# Editing a minibinder against an ArsR/SmtB family transcription factor

The target was a metalloregulator of the ArsR/SmtB transcription factor family, from Paracoccaceae.

Target sequence: MQTDPHDTFKALADPTRREILGLLKSREMTIGDVTRHFDITRPAVKKHLAILESGRLITVTPRGRERINAINPEGFRELENWLEIFDRFWDDRLSALKTAVEKDAS

Starting binder sequence: SKEEKKELVKKRAEEILIEMGLAVKDEDGEVVPAFPEFPPGMTQEELLEEYIKIVETIKEVGESKELKEKAQKVIERLEALLEIRRALQ

Folding the sequences together gives this model.
Amino acid sequence: MQTDPHDTFKALADPTRREILGLLKSREMTIGDVTRHFDITRPAVKKHLAILESGRLITVTPRGRERINAINPEGFRELENWLEIFDRFWDDRLSALKTAVEKDAS
Amino acid sequence: SKEEKKELVKKRAEEILIEMGLAVKDEDGEVVPAFPEFPPGMTQEELLEEYIKIVETIKEVGESKELKEKAQKVIERLEALLEIRRALQ
């Protein structure tokens, strides 16, 4: 059963969380590692990571006393079908809008 | 059924688009493209640019070739819409 993508897109709807994902693409990180890249508090970073985990975009695994945040490839793979559905939603509507704008411009 | 599952998934996608400000429900309950004002200080153009950044992040971070290709198609459609909106100025 496909997961509900609402939490996934909600997790992506914040520029800080998108930047966190970019950092994690390069390597896995602790919350301390992530916090050092931003001018916000550690509790605020923790909330962002929780939202990303709820959206299935990252996994959190223990390593000794620390918790390691990493990209979750499975969560991103699940978005493939949703992107195709979003593409179909816009296809006819965008074409109609483009036609209307071109008539006004002539 | 498979058709019922596909319809439920489409309905959920429409709800997400509405939440992100790319669509609204009209008087008849149909989901249509729209760019309502979002939080203070964000224009419809800025909101559309934000959605492009969301899909660009999916493309950048995702590993699958198929995901990247689908994301690229969505980016191109959003960029076309942005171009159309700018032409109306």

All structures and binding changes were predicted by computer, not measured in the lab.

1. The first variant made the edits R77Q+A80E in binder helix 3. R77 had formed salt bridges with target D87 and D91, and A80 had rested on target L94. As a result of the edits, predicted affinity increased. Q77 hydrogen-bonded to both aspartates and reached target L94, while binder E80 kept the L94 contact and paired with target K98. The added charge pair may have helped, though neither edit was tested alone. This variant became the template, the best design so far and the base for further edits until bettered.

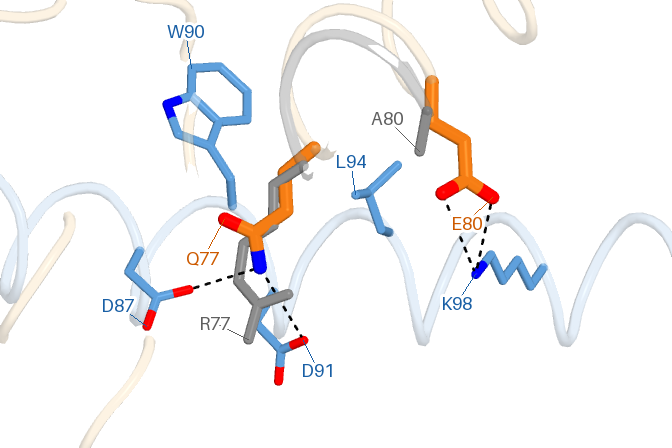
R77Q+A80E near target D87, D91, L94 and K98, with old side chains gray, new ones orange and target residues blue. Here and below, any dashes link polar atoms that lie close in one sampled model; the discussion ignores those that don't recur across predictions.

2. Next came E50Y+E60Y+V61W+L67R. E50 had paired with target R18, and E60 had made a backbone hydrogen bond with target K25. V61 had nestled against target L21, I71 and F76, and L67 against target F76, L79, E80 and L83. The edits were expected to weaken binding greatly. No reliable complex emerged, possibly because bulk and charge had entered a closely fitted, largely hydrophobic patch.

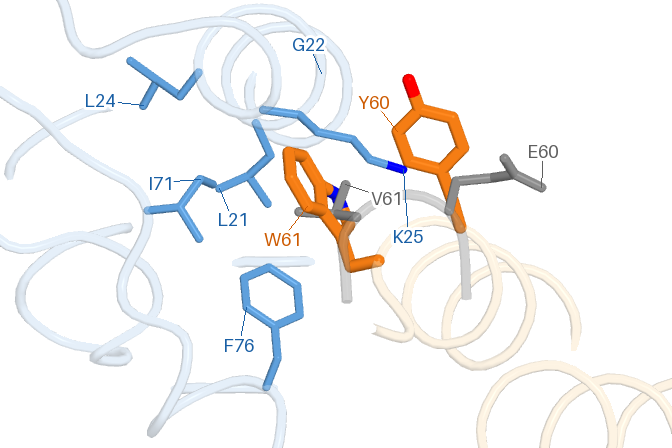
V61W+E60Y near target L21, K25, I71 and F76.

3. In E37D+V55A+L67I+A71M, the old E37 had touched target K10, V55 and A71 had grazed target L83, and L67 had covered the patch around target F76. Given these edits, the variant was expected to fall short of the template. The binder shifted: D37 paired with target R17 and M71 met target L83, but I67 kept little contact, and binder E14 and L17 left target F89. The lost packing plausibly outweighed the additions.

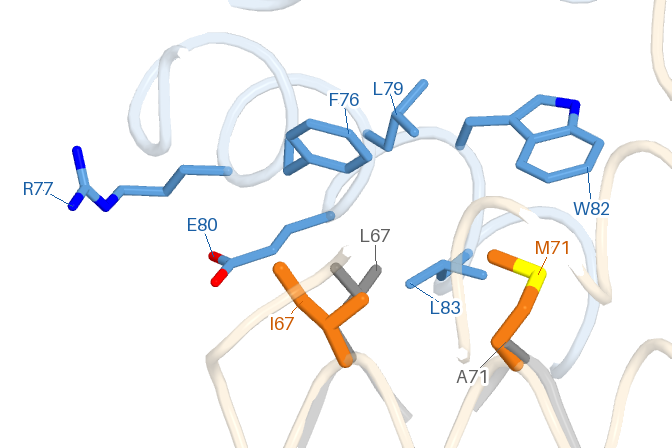
L67I+A71M near target F76, L79, E80 and L83.

4. E60Q+G62S+E66Y+E80A was scored next. E60 had bonded to target K25, loop residue G62 had brushed target F76, E66 had sat near the like-charged target E80, and the binder's own E80 had paired with target K98. The predicted verdict was a large loss. Q60 and S62 behaved much as before, and Y66 hydrogen-bonded to target E84, but A80 gave up the salt bridge, a possible cause.

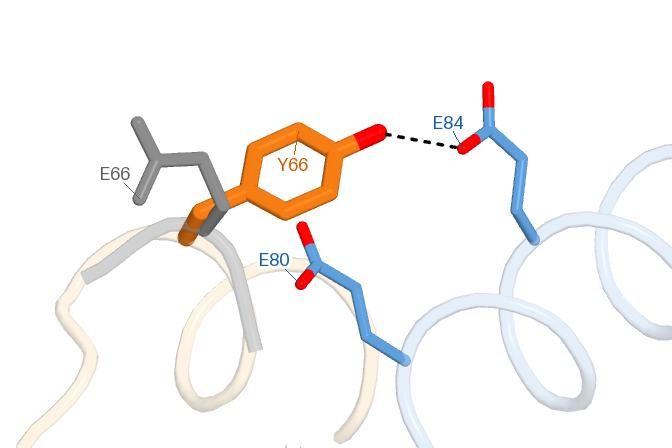
E66Y beside target E80 and E84.

5. K68R+E80P altered helix 3, where K68 had lain near target K25 and binder E80 had engaged target L94 and K98. Placed in the template, the pair shifted predicted binding sharply for the worse. Neither new residue held a lasting contact. Proline removed the salt bridge and, lacking a backbone amide hydrogen, probably also disturbed the helix.

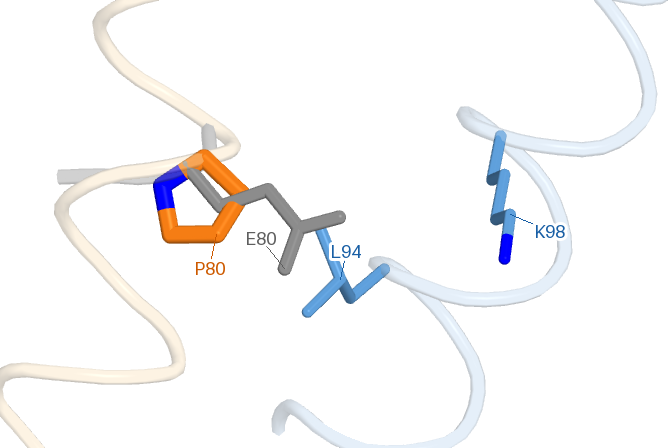
E80P beside target L94 and K98.

6. V31A+E60D shortened two side chains: V31, in strand 2, had touched target F89, and E60, in helix 2, had made its backbone bond with target K25. With these edits, predicted affinity roughly held. A31 still reached F89, and D60 kept the bond while adding a salt bridge to K25. An extra charge pair apparently did not guarantee a gain, and the edits were not carried forward.

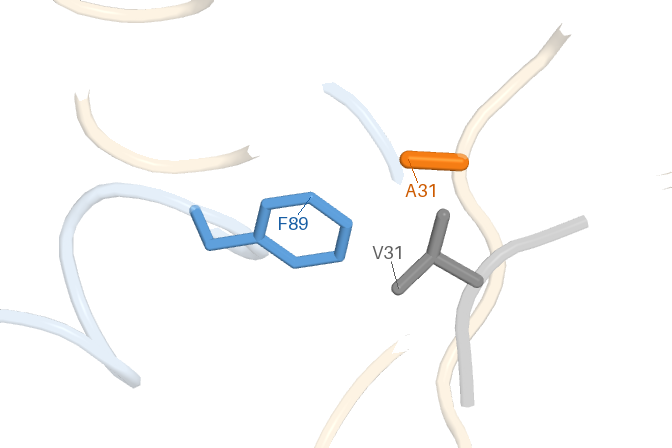
V31A beside target F89, with the old binder laid onto the new pose.

7. L22I+I54F exchanged hydrophobic residues. Loop residue L22 had contacted target F9 and F86, and I54, in helix 2, had sat against target F9, L12 and A13. The pair was expected to weaken binding substantially. I22 lost target F86 and F54 lost target A13, suggesting that side-chain shape mattered here as well as hydrophobicity.

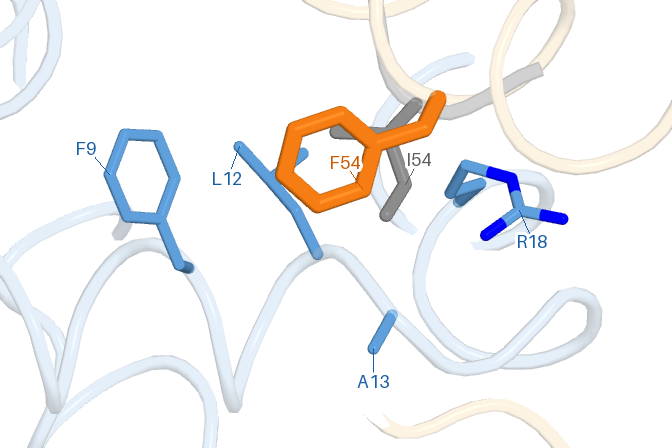
I54F among target F9, L12, A13 and R18.

8. V9W+F35M+E60W+L67N replaced V9 and F35, which had no regular partners, along with E60 by target K25 and L67 on the target F76 patch. Given these edits, the variant was expected to bind far less well than the template. The binder moved, with M35 meeting target F9 and K10 and W60 meeting target G22, while N67 retained only target E80. A small polar residue was probably a poor substitute for leucine against target F76, L79 and L83.

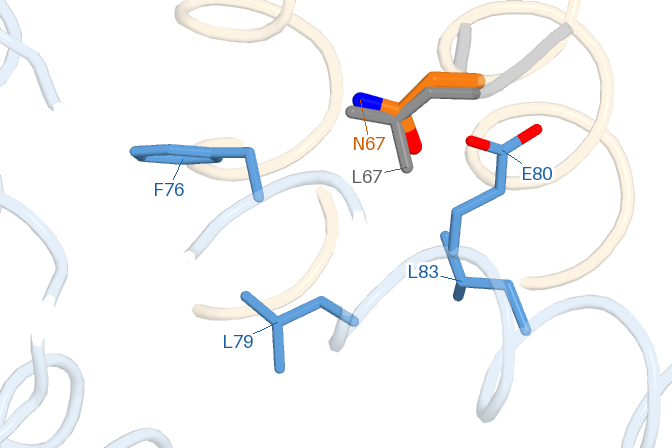
L67N near target F76, L79, E80 and L83.

9. V32N+V61R+L67V+K70E was then scored. V32 had lacked a stable contact, V61 and L67 had both touched target F76, and K70 had leaned on target L83 while pairing with target E84. The computed verdict was a heavy loss. The binder could not be placed with confidence, so the likely causes, charge at a hydrophobic site and a reversed salt bridge, remained conjecture.

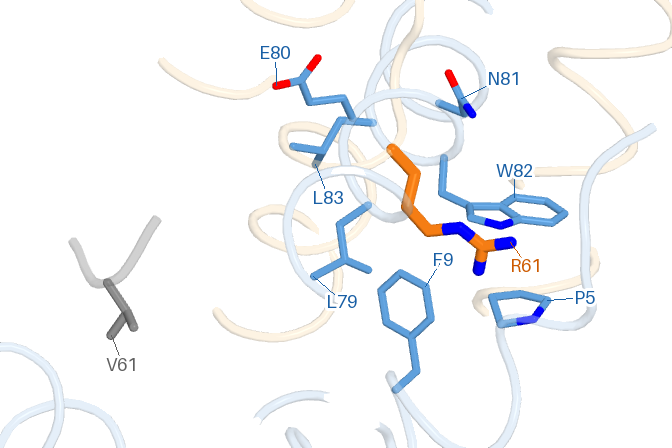
V61R with target F9, L79, W82 and L83, the variant laid onto the earlier design's pose.

10. In E14K+E37Q+E66K+K70E, the old E14 had touched target F89, E37 had touched target K10, E66 had neighbored target E80, and K70 had paired with target E84. Introduced into the template, the edits moved predicted binding steeply downward. K66 took over the bridge to E84 and Q37 kept its contact, but K14 disengaged and E70 sat near target D87. Repulsion between those two acids may have contributed.

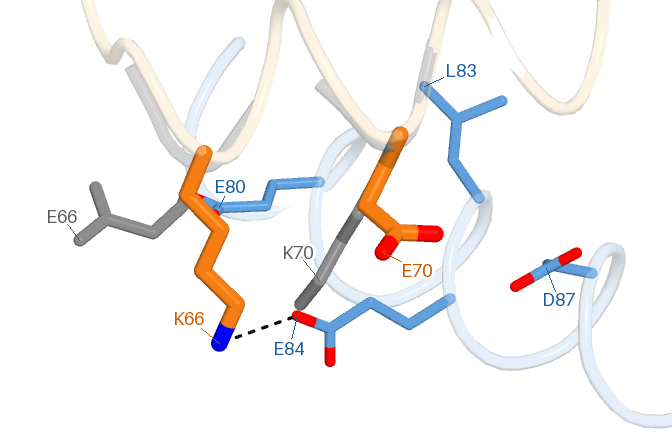
K70E+E66K near target E80, L83, E84 and D87.

11. V9E+M20Q+I54M+V61W spanned helices 1 and 2. V9 had been unengaged, M20 had touched target P5 and W82, and I54 and V61 had occupied the patches around target L12 and F76. As a result of the edits, predicted affinity fell steeply. There was no dependable binding geometry to inspect. V61W had also appeared in variant 2, hinting that tryptophan was too large for its site.

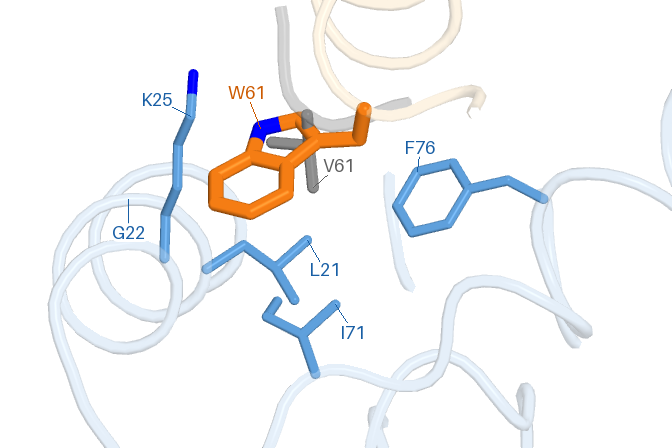
V61W near target L21, K25, I71 and F76.

12. E14R+K53L+T57E+E66D followed. E14 had rested on target F89, K53 had skimmed target R18, T57 had pressed against target L12 and R18, and E66 had lain near target E80. The set was expected to weaken binding severely. Again the placement was uncertain. Burying a carboxylate against target L12 could have been costly, but no contacts were available to confirm this.

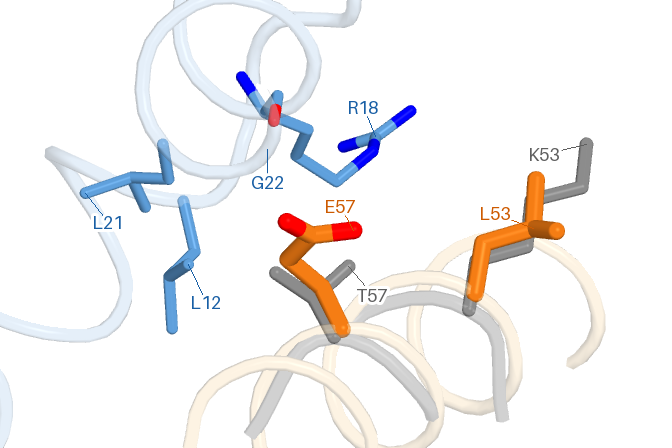
T57E+K53L near target L12, R18 and L21.

13. R12A+M20N+Y51F+I84M involved all three helices. R12 had no consistent partner, M20 had touched target P5 and W82, Y51 had met target F86, and I84 had met target L97. Given these edits, the variant was expected to surpass the template by a wide margin. In a shifted pose, N20 hydrogen-bonded to target W82 and lay against target F86, F51 joined target F9, W82 and F86, and M84 spanned target L97, K98 and V101. Binder E14 and L17 left target F89, while binder K5 and V9 reached target V101 and L97, respectively. Small A12 may have let helix 1 settle closer, and losing a hydroxyl may have suited position 51 to the aromatic cluster, but no edit was isolated. All four entered the new template.

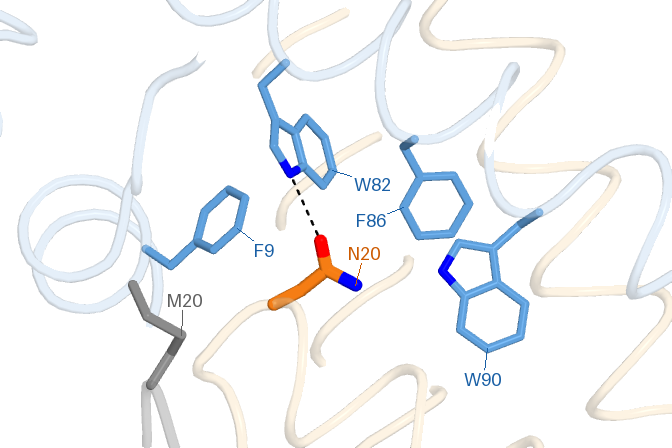
M20N near target F9, W82, F86 and W90, with the old binder laid onto the new pose.

14. A12M+E66Y was scored in that template. A12 had only grazed target W90 and L97, as had E66 target E80. The predicted verdict was neutral. M12 spread across target W90, R93, L94 and L97, and Y66 hydrogen-bonded to target E84, but binder N20 and F51 lost packing against target W82 and F9, respectively. These changes may have cancelled out, and the template stayed as it was.

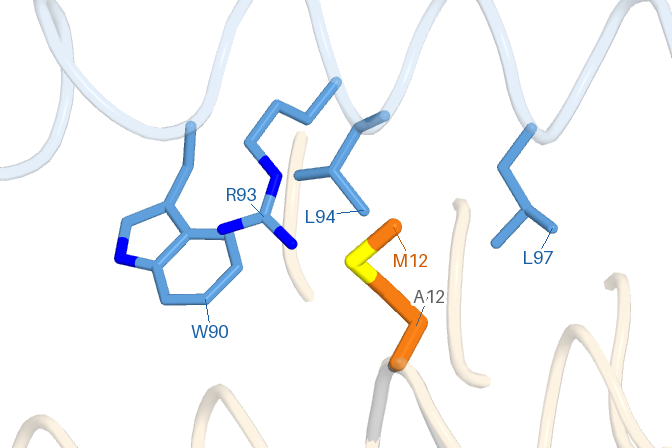
A12M among target W90, R93, L94 and L97.

15. L8E+I16L edited helix 1, where L8 had brushed target L97 and A100, and I16 had fitted against target F86 and W90. Placed in the template, the pair caused a large unfavorable shift in modelled binding. Neither replacement stayed in contact, the binder moved, and binder K5 and E15 lost target V101 and W90. The seating of helix 1 seemed sensitive to the added charge, the altered branching, or both.

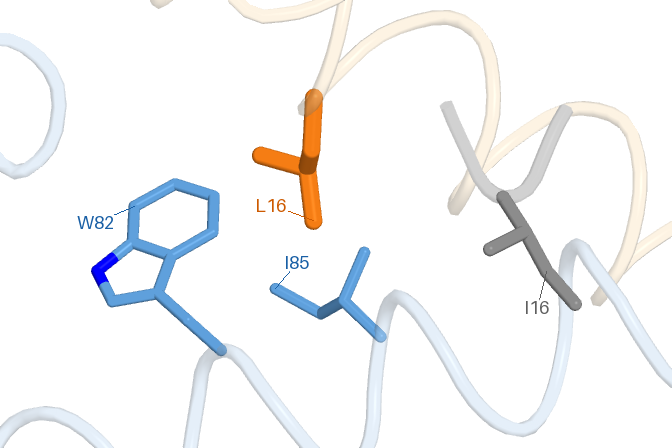
I16L near target W82 and I85, with the old binder laid onto the new pose.

16. In V9N+F35P+F51Y+E66D, the old V9 had touched target L97, loop residue F35 had covered target H6, F9 and K10, F51 had occupied the aromatic cluster, and E66 had skimmed target E80. As a result of the edits, predicted affinity decreased greatly. N9 disengaged, P35 merely grazed target A13, and Y51 kept only target F86. Binder E14 and L17 returned to target F89, suggesting that the lost hydrophobic contacts had supported the newer pose.

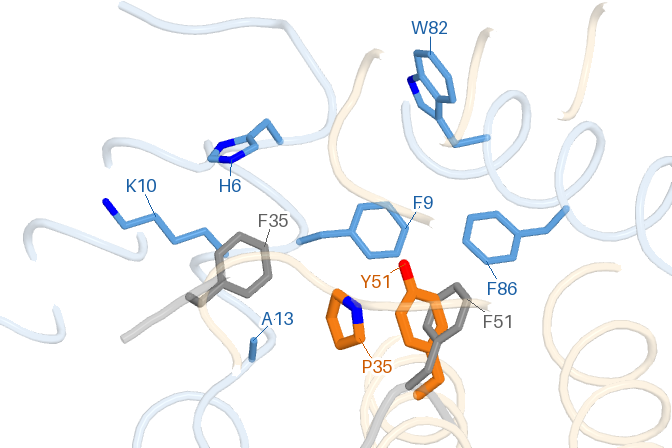
F51Y+F35P near target H6, F9, K10, W82 and F86.

17. K5E+I16M+K73E+E80Q came next. K5 had hydrogen-bonded to the backbone of target V101 and K103, I16 had contacted target F86 and W90, K73 had paired with target D87 and D91, and binder E80 with target K98. The edits were expected to weaken binding markedly. The pose changed: E5 let go, M16 moved to target W82, E73 faced the like-charged target D87, and Q80 touched only target L94. Lost charge complementarity probably compounded the altered packing.

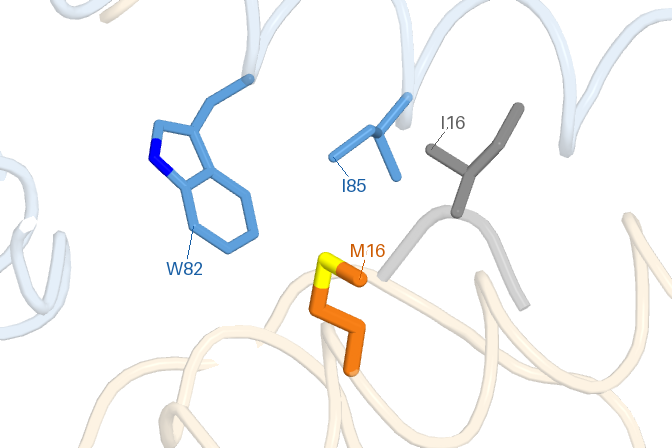
I16M near target W82 and I85, with the old binder laid onto the new pose.

18. K53Y+K70E replaced two lysines. K53 had lightly touched target R18, while K70 had lain on target L83 and formed salt bridges with target E80 and E84. Given this pair, the variant was expected to fall far short of the template. Y53 remained marginal, whereas E70 lost both bridges and approached target D87, which also lost its bridge to binder K73. The charge reversal was the likelier cause, consistent with variants 9 and 10.

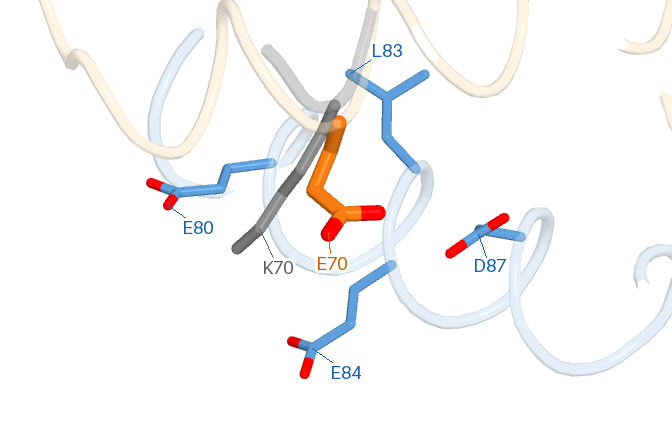
K70E near target E80, L83, E84 and D87.

The best design overall was variant 13, which carried R12A+M20N+Y51F+R77Q+A80E+I84M. Its interface was modelled with confidence, and it was predicted to bind far better than the start.

Final binder sequence: SKEEKKELVKKAAEEILIENGLAVKDEDGEVVPAFPEFPPGMTQEELLEEFIKIVETIKEVGESKELKEKAQKVIEQLEELLEMRRALQ

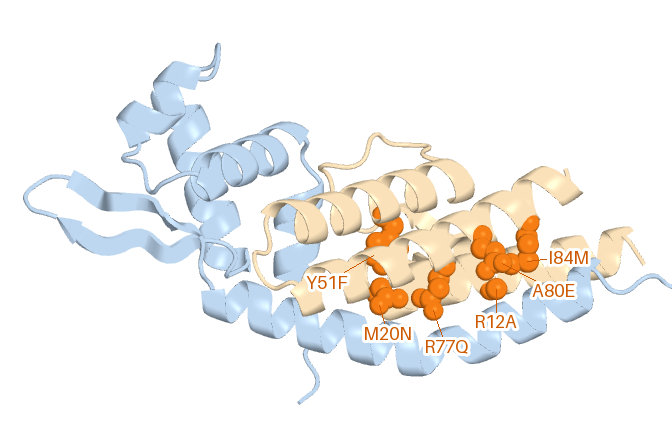
The whole final complex, with the target pale blue, the binder pale orange and side chains that differ from the start as orange spheres.

Overall, the predictions favored a closely fitted hydrophobic core. Binder I54, T57 and I58 covered target L12, while V61 and L67 covered the patch around target F76. Binder I16, F35 and F51 engaged the aromatic surface formed by target F9, W82, F86 and W90, where N20 supplied an amide for hydrogen bonding. Binder V9 and M84 extended the nonpolar contact to target L97.

Around that core, the predictions favored complementary polar groups: lysines at binder positions 70 and 73 for target E80, E84, D87 and D91, glutamine at 77 for target D87, glutamate at 80 for target K98, and lysine at 5 for the backbone near target V101. They disfavored variants with acids at binder positions 5, 57, 70 or 73, bulky or charged residues at 61, proline at 35 or 80, or even conservative replacements of I16, I54 and L67. Because every variant combined edits, these preferences for individual positions remained inferences.